# Substitutions in a nanobody against a Bacteroidales XRE family transcriptional regulator

The target is an XRE family transcriptional regulator from Bacteroidales.

Target sequence: MKTEDKPNPLNRIKAVLAEKQISAKQLASAIGRNETSVSRWCNNRIQPSVTQLQEIALFLDVDMRELLCSTKNIDV

Starting nanobody, numbered sequentially along the chain: EVQLVESGGGLVQAGGFLRLSCELRGSHRSLPLMAWFRQAPGKEREFVAGMKATAKYAEFVKGRFTISRDNAKSTVYLQMSSLKPEDTAIYFCARATTRRRWDSAESYDYWGRGTQVTVSS

In silico complex, binder last:
Amino acid sequence: MKTEDKPNPLNRIKAVLAEKQISAKQLASAIGRNETSVSRWCNNRIQPSVTQLQEIALFLDVDMRELLCSTKNIDV
Amino acid sequence: EVQLVESGGGLVQAGGFLRLSCELRGSHRSLPLMAWFRQAPGKEREFVAGMKATAKYAEFVKGRFTISRDNAKSTVYLQMSSLKPEDTAIYFCARATTRRRWDSAESYDYWGRGTQVTVSS
């Protein structure tokens, strides 16, 4: 169910985790964060810092730009 | 303060096995890329194995070594089997949080002091 209060997603962390078949728990453990914070990132409730995106991208072996949603031409 | 502490090295006969451990200690517990390098006397330090979400191995490993991690303990392991005298070296643990190249020593921002592995014939 969609809510009117949910922000437009800015990160694709959840999608990339699914593509790599990595759990949020595995990510949290690898970068020294609790699962609650990772869950909030995955749901776009909060955003990781740029430094945290860099660590996430390193662990997942992707370019950190893959962890971000496009903001160009969203209203097209 | 970040410190990498290796253990598990020693003297072993050819064909034997060892398990090296590397614990990340300190206030920063992130280990997105961990790796083992080795350096034999008179040679350059060389990549052995690395661990992100998945593992990568140097060609000379040929399935004899397995890298693994226990993130709850902030520890990475190198299980070494079918050891040969040419595996004799100081083995170093390293961590990176930013750079991507697994097999480049320049990617790693912290290094342990190393643990000696000696394989006798």

All structures and binding effects described here are computational predictions, not experimental measurements.

## L33->F

The substitution L33->F in CDR1 gives a better predicted binder. Both side chains rest against target L58, and the larger ring may cover this hydrophobic residue more fully. Elsewhere, the backbone of binder T97 gains a hydrogen bond to target Q54, while framework R69 loses contact with target F59. This candidate becomes the baseline.

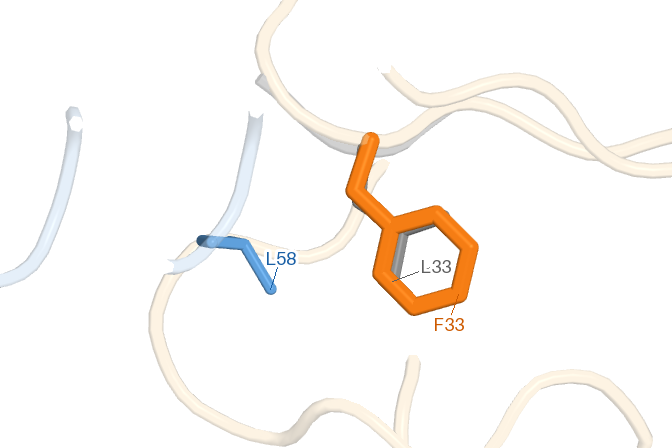
L33->F beside target L58, with the old side chain gray, the new one orange and the target blue. Only one of the repeated predictions is pictured each time, with dashes for its possible hydrogen bonds; the text goes by what most predictions agree on, which may be fewer bonds.

## K52->A

With K52->A in CDR2, computed binding goes down sharply. Lysine lies along target L58, F59 and D61, forming a salt bridge with D61, whereas alanine reaches only F59. Binder K56 takes over the bridge and binder N71 gains a hydrogen bond to target S29, apparently without making up the loss. The baseline keeps K52.

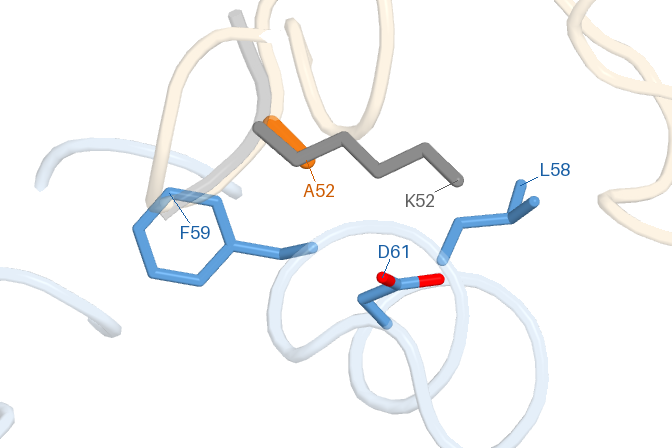
K52->A with target L58, F59 and D61.

## S30->V, L31->I and R100->N

Together, S30->V, L31->I and R100->N are predicted to be very damaging. In the baseline, binder S30 hydrogen-bonds to target E55, binder L31 pairs its backbone with target A30, and binder R100 is peripheral. Valine lacks serine's hydroxyl, a plausible cost, but the candidate cannot be placed reliably and no substitution is isolated.

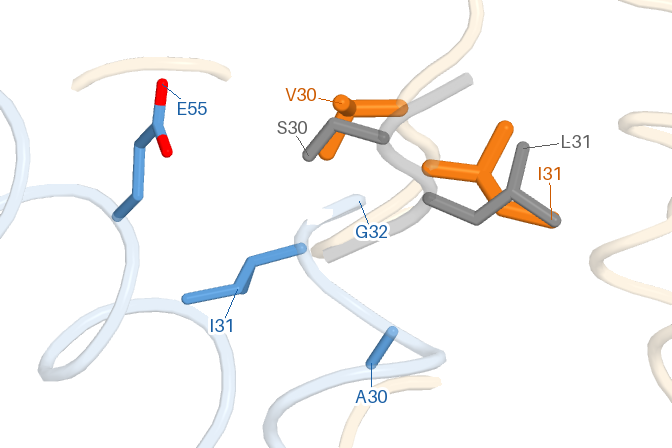
S30->V and L31->I near target A30, I31, G32 and E55.

## W102->Y

Predicted affinity is far lower after W102->Y in CDR3. The tryptophan only grazes target D61, and the tyrosine candidate has no dependable bound model, so the contacts do not explain the size of the loss.

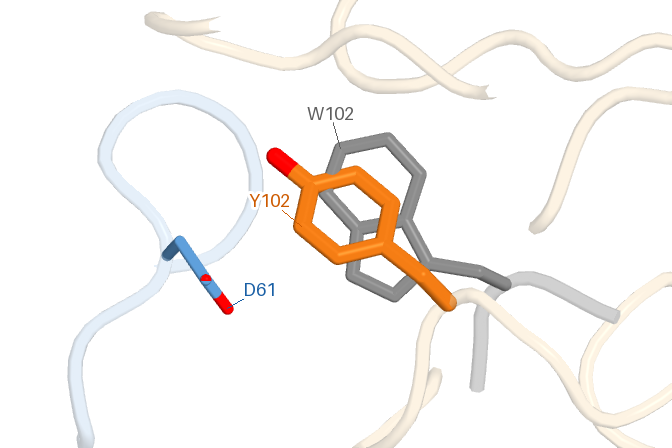
W102->Y beside target D61.

## F33->D, R99->I and R100->W

Combining F33->D, R99->I and R100->W yields a much poorer predicted binder. Aspartate would put a charge where phenylalanine meets hydrophobic target L58, while both CDR3 arginines merely skim the target. Burying that charge is a likely penalty, although the new binding geometry is uncertain.

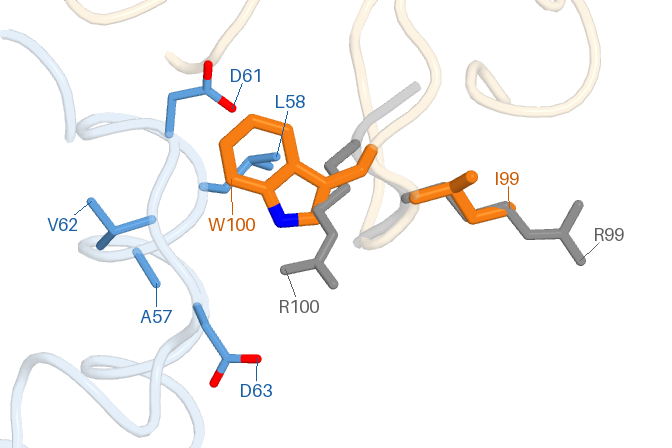
R100->W and R99->I, laid onto the baseline pose, near target A57, L58, D61, V62 and D63.

## S30->N, P32->L and A96->W

The set S30->N, P32->L and A96->W is predicted to be severely harmful. It alters both the serine bonded to target E55 and the proline seated against target E55, L58 and F59, and adds a bulky ring near L58. Crowding is possible, but no trustworthy complex emerges to confirm it.

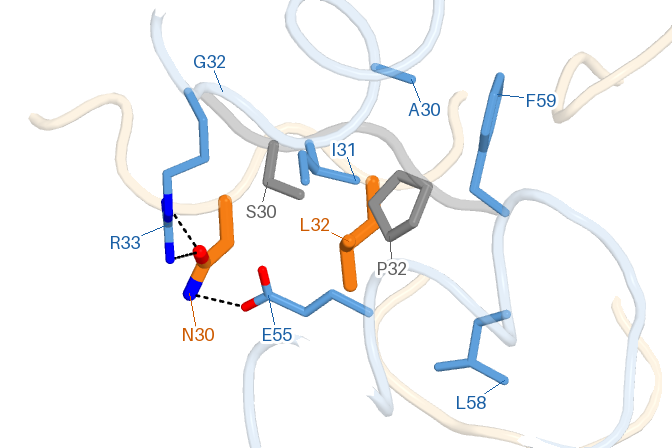
P32->L and S30->N with target residues including I31, E55, L58 and F59.

## R29->V, F33->A and A53->N

Computed binding falls steeply with R29->V, F33->A and A53->N. Binder R29 is marginal, but binder F33 covers target L58, and binder A53 fits against target I22, F59 and L60. Losing the ring and adding a polar group to a nonpolar patch could both hurt, though the new contacts are unresolved.

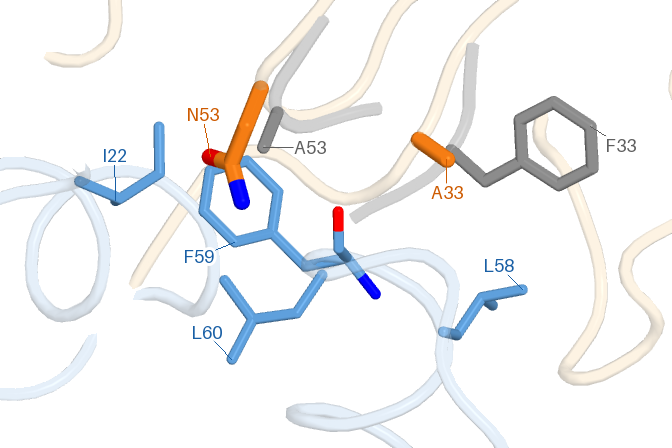
A53->N and F33->A, laid onto the baseline pose, with target I22, L58, F59 and L60.

## K52->R

K52->R makes a far poorer predicted binder. Arginine retains the charge that pairs with target D61, yet the nanobody no longer adopts a well-defined position. Its broader head may fit poorly where lysine runs past target L58 and F59.

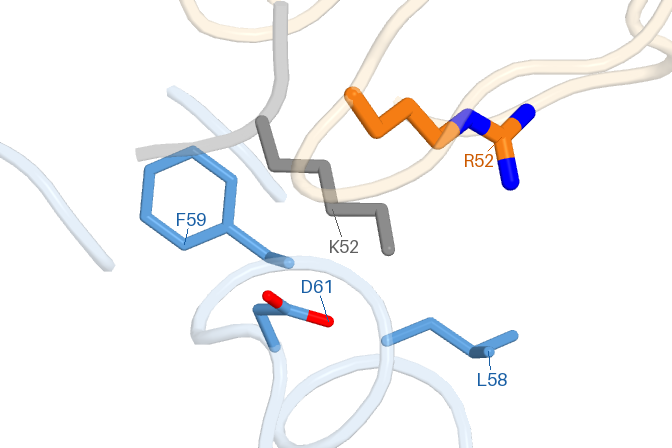
K52->R with target L58, F59 and D61.

## S30->D

S30->D is predicted to be highly damaging. Serine touches target I31 and hydrogen-bonds to target E55, so aspartate would bring like charges together. Repulsion is a reasonable inference, although the candidate's placement is uncertain.

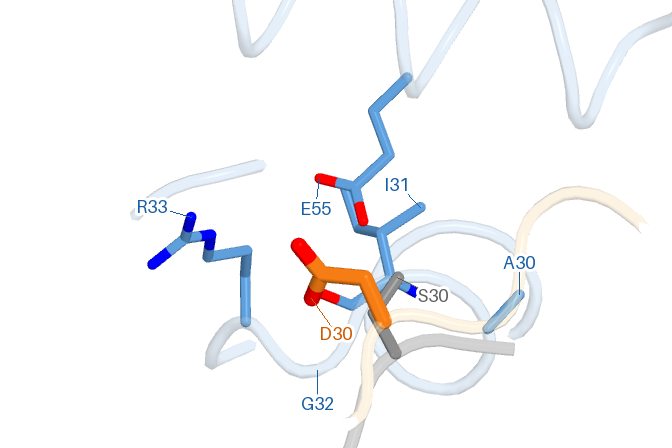
S30->D, laid onto the baseline pose, near target A30, I31, G32, R33 and E55.

## F33->I

After F33->I, predicted affinity is much lower. Leucine and phenylalanine both contact target L58 from here, but isoleucine gives no reliable complex. Hydrophobicity alone seems insufficient, and branching next to the backbone may distort the loop.

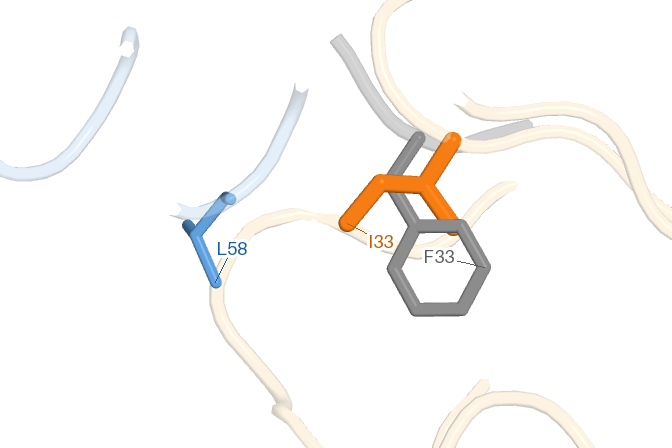
F33->I beside target L58.

## L31->I, P32->G and F33->Y

The candidate carrying L31->I, P32->G and F33->Y is a much poorer predicted binder. This CDR1 stretch normally bonds to the backbone of target A30 and covers target E55, L58 and F59. Glycine removes the proline ring and may loosen the loop, but the arrangement is unresolved and the effects cannot be separated.

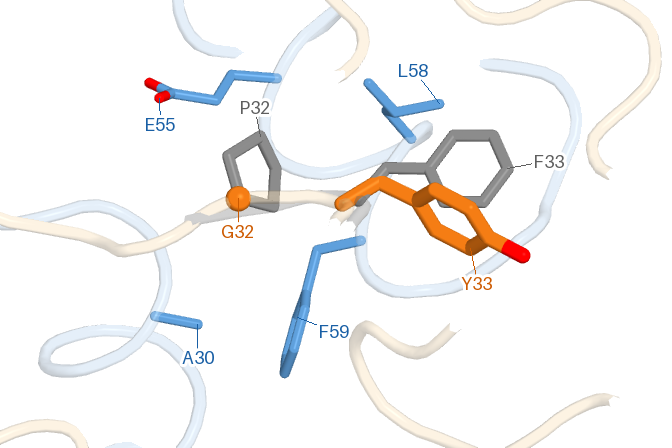
P32->G and F33->Y, laid onto the baseline pose, with target A30, E55, L58 and F59.

## H28->D, R29->H and R100->V

H28->D, R29->H and R100->V together send computed binding far down. All three original residues make only glancing contact, and the candidate's orientation is unclear. Binder H28 lies near target E55, which could repel an aspartate, but the contacts otherwise explain little. The baseline still carries only L33->F.

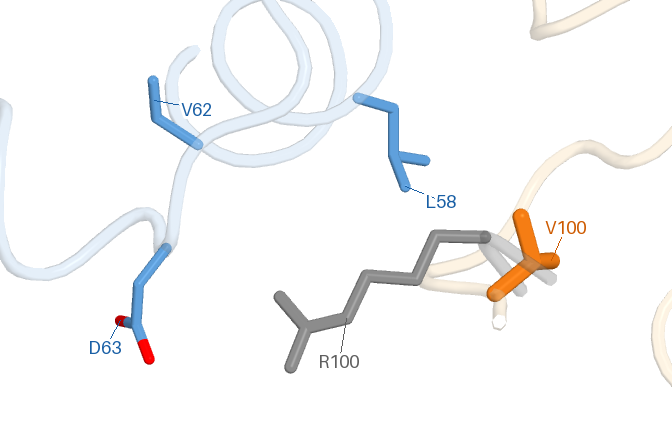
R100->V near target L58, V62 and D63.

## L31->M

L31->M in CDR1 is predicted to be helpful. The backbone hydrogen bond with target A30 persists, binder N71 gains a hydrogen bond to target S29, and binder T98 loses contact with target Q54. Methionine makes no new contact itself, so the benefit may come from how the loop settles. It is carried into the baseline.

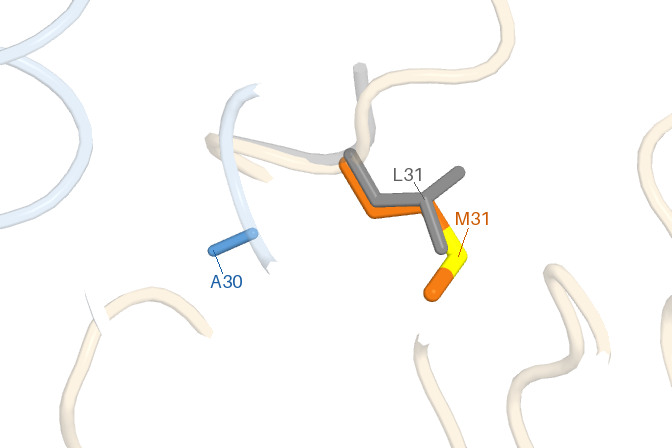
L31->M beside target A30.

## F33->L, K52->A and R99->G

Predicted affinity is higher with F33->L, K52->A and R99->G, which together form the new baseline. The restored leucine still meets target L58, the alanine touches only target F59, and binder K56 assumes the salt bridge to target D61. The glycine remains peripheral, but binder T97 exchanges its hydrogen bond to target Q54 for contact with target E55, and binder T98 returns to Q54.

K52->A alone is strongly harmful in the earlier prediction despite the same replacement bridge, so context appears to matter. Glycine may let CDR3 readjust, but binder positions 31 and 33 also differ, and no single substitution can take the credit.

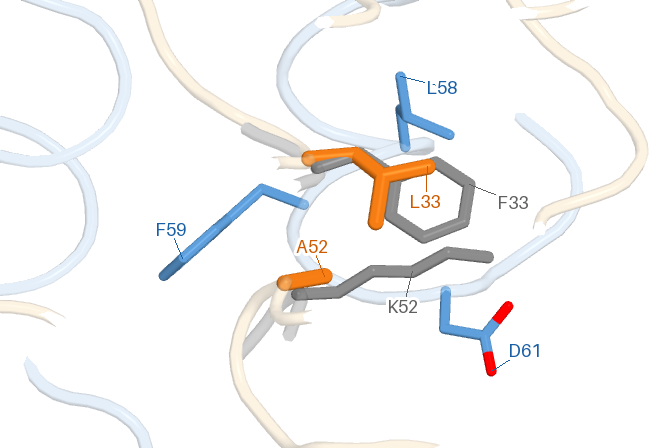
K52->A and F33->L with target L58, F59 and D61.

## W102->V

W102->V produces a poorer predicted binder. In this baseline the tryptophan lies against target D61, whereas valine makes no persistent contact, probably because it is too short. Tryptophan is retained.

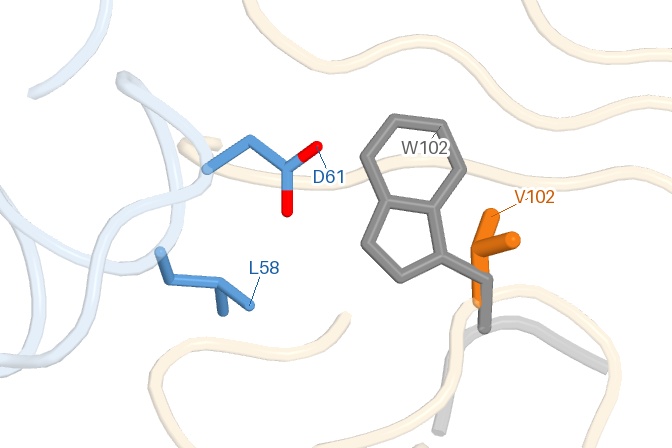
W102->V near target L58 and D61.

## S30->D, A52->V and A53->S

Introducing S30->D, A52->V and A53->S is predicted to be very harmful. No credible bound arrangement results. Aspartate near target E55, already damaging alone, may suffice to explain this, leaving the effects of valine and serine beside target F59 unknown.

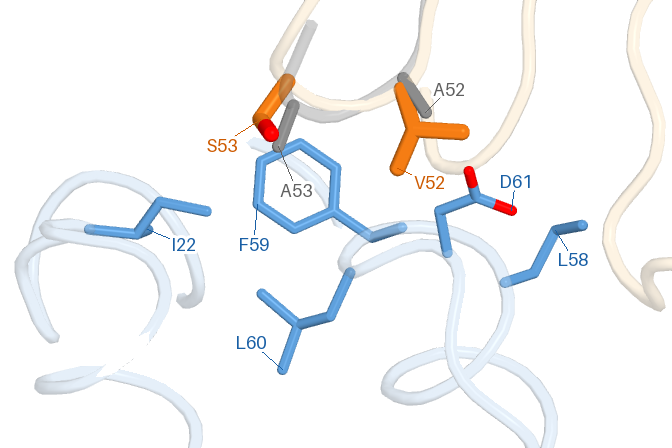
A53->S and A52->V, laid onto the baseline pose, with target I22, L58, F59, L60 and D61.

## A53->L, A96->S and G99->H

Computed binding drops greatly with A53->L, A96->S and G99->H. Leucine preserves alanine's contacts with target I22 and F59, including the backbone hydrogen bond, and also reaches target K20. Binder S30 gains a hydrogen bond to the backbone of target I31, while both CDR3 positions still only brush target L58. These contacts do not explain the loss; strain around the leucine or reduced CDR3 flexibility might.

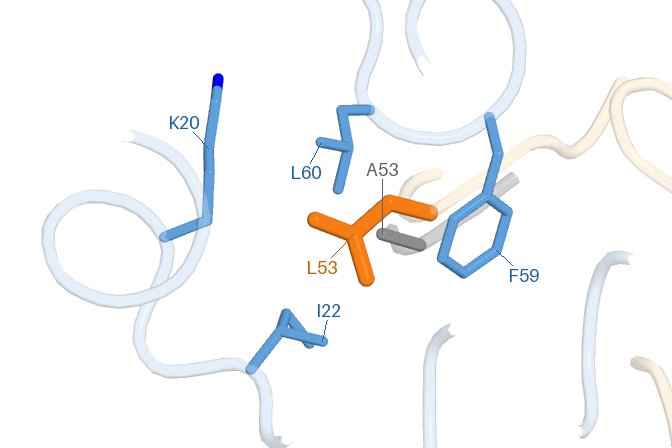
A53->L with target K20, I22, F59 and L60.

## L33->G

L33->G leaves predicted affinity far lower. Glycine scarcely reaches target L58, and binder P32, N71 and T97 lose contact with target F59, A30 and E55, respectively. Binder A96 now meets L58, and binder T97 and W102 gain hydrogen bonds to target Q54 and D61, but these seem unable to replace the leucine's hydrophobic bulk.

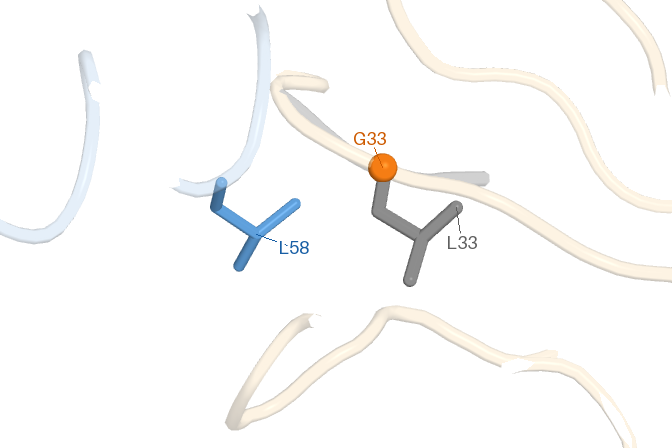
L33->G beside target L58.

## W102->R

W102->R is predicted to be harmful. Arginine forms a salt bridge with target D61, but binder K56 loses its own. The candidate thus appears to trade one bridge for another while giving up the tryptophan's broad surface, and the baseline stands.

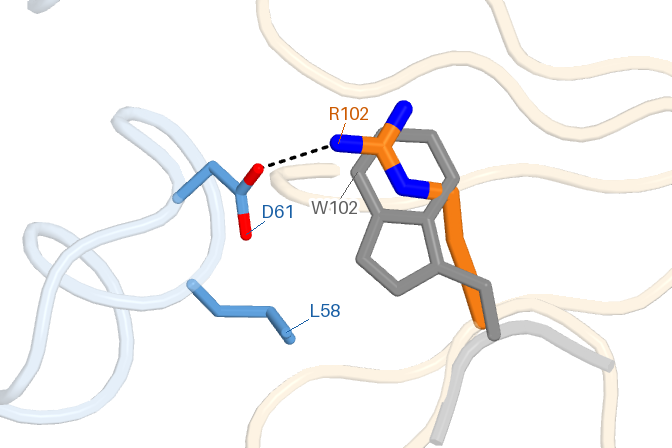
W102->R near target L58 and D61.

## The final design and what the target favors

The best design carries L31->M, K52->A and R99->G, with position 33 back to leucine. It is a far better predicted binder than the starting nanobody, and its interface is modelled with confidence.

Final sequence: EVQLVESGGGLVQAGGFLRLSCELRGSHRSMPLMAWFRQAPGKEREFVAGMAATAKYAEFVKGRFTISRDNAKSTVYLQMSSLKPEDTAIYFCARATTGRRWDSAESYDYWGRGTQVTVSS

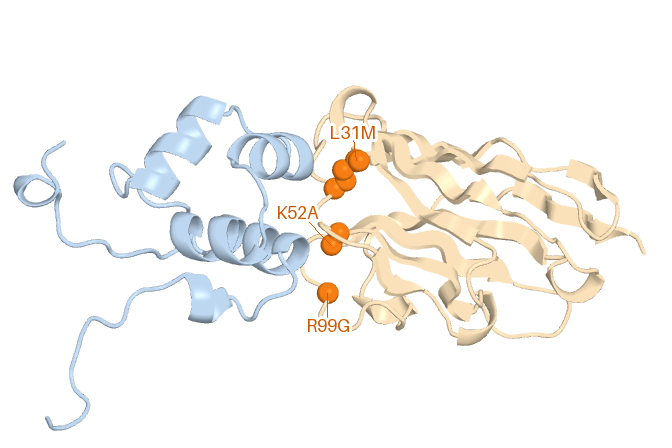
The final complex, with the target pale blue, the binder pale orange and side chains that differ from the start as orange spheres.

The predictions favor a binder that covers the helical target residues L58 and F59 with closely fitting nonpolar groups: proline at binder position 32, leucine or phenylalanine at 33, and alanine at 53. Backbone hydrogen bonds join binder 53 to target F59 and binder 31, preferably methionine, to target A30.

Around this core, they favor a small hydrogen-bond donor at binder 30 for target E55, with binder N71 meeting target S29 and binder T97 and T98 against target E55 and Q54. Target D61 is best served by a lysine salt bridge and tryptophan at binder 102. The lysine can be binder K52 or K56, although alanine at 52 is favored only alongside M31, L33 and G99.

In the binder, the predictions argue against aspartate at 30, glycine or isoleucine at 33, arginine at 52, and tyrosine, valine or arginine at 102. Larger residues at 53 also look unfavorable, though that evidence comes only from combined substitutions.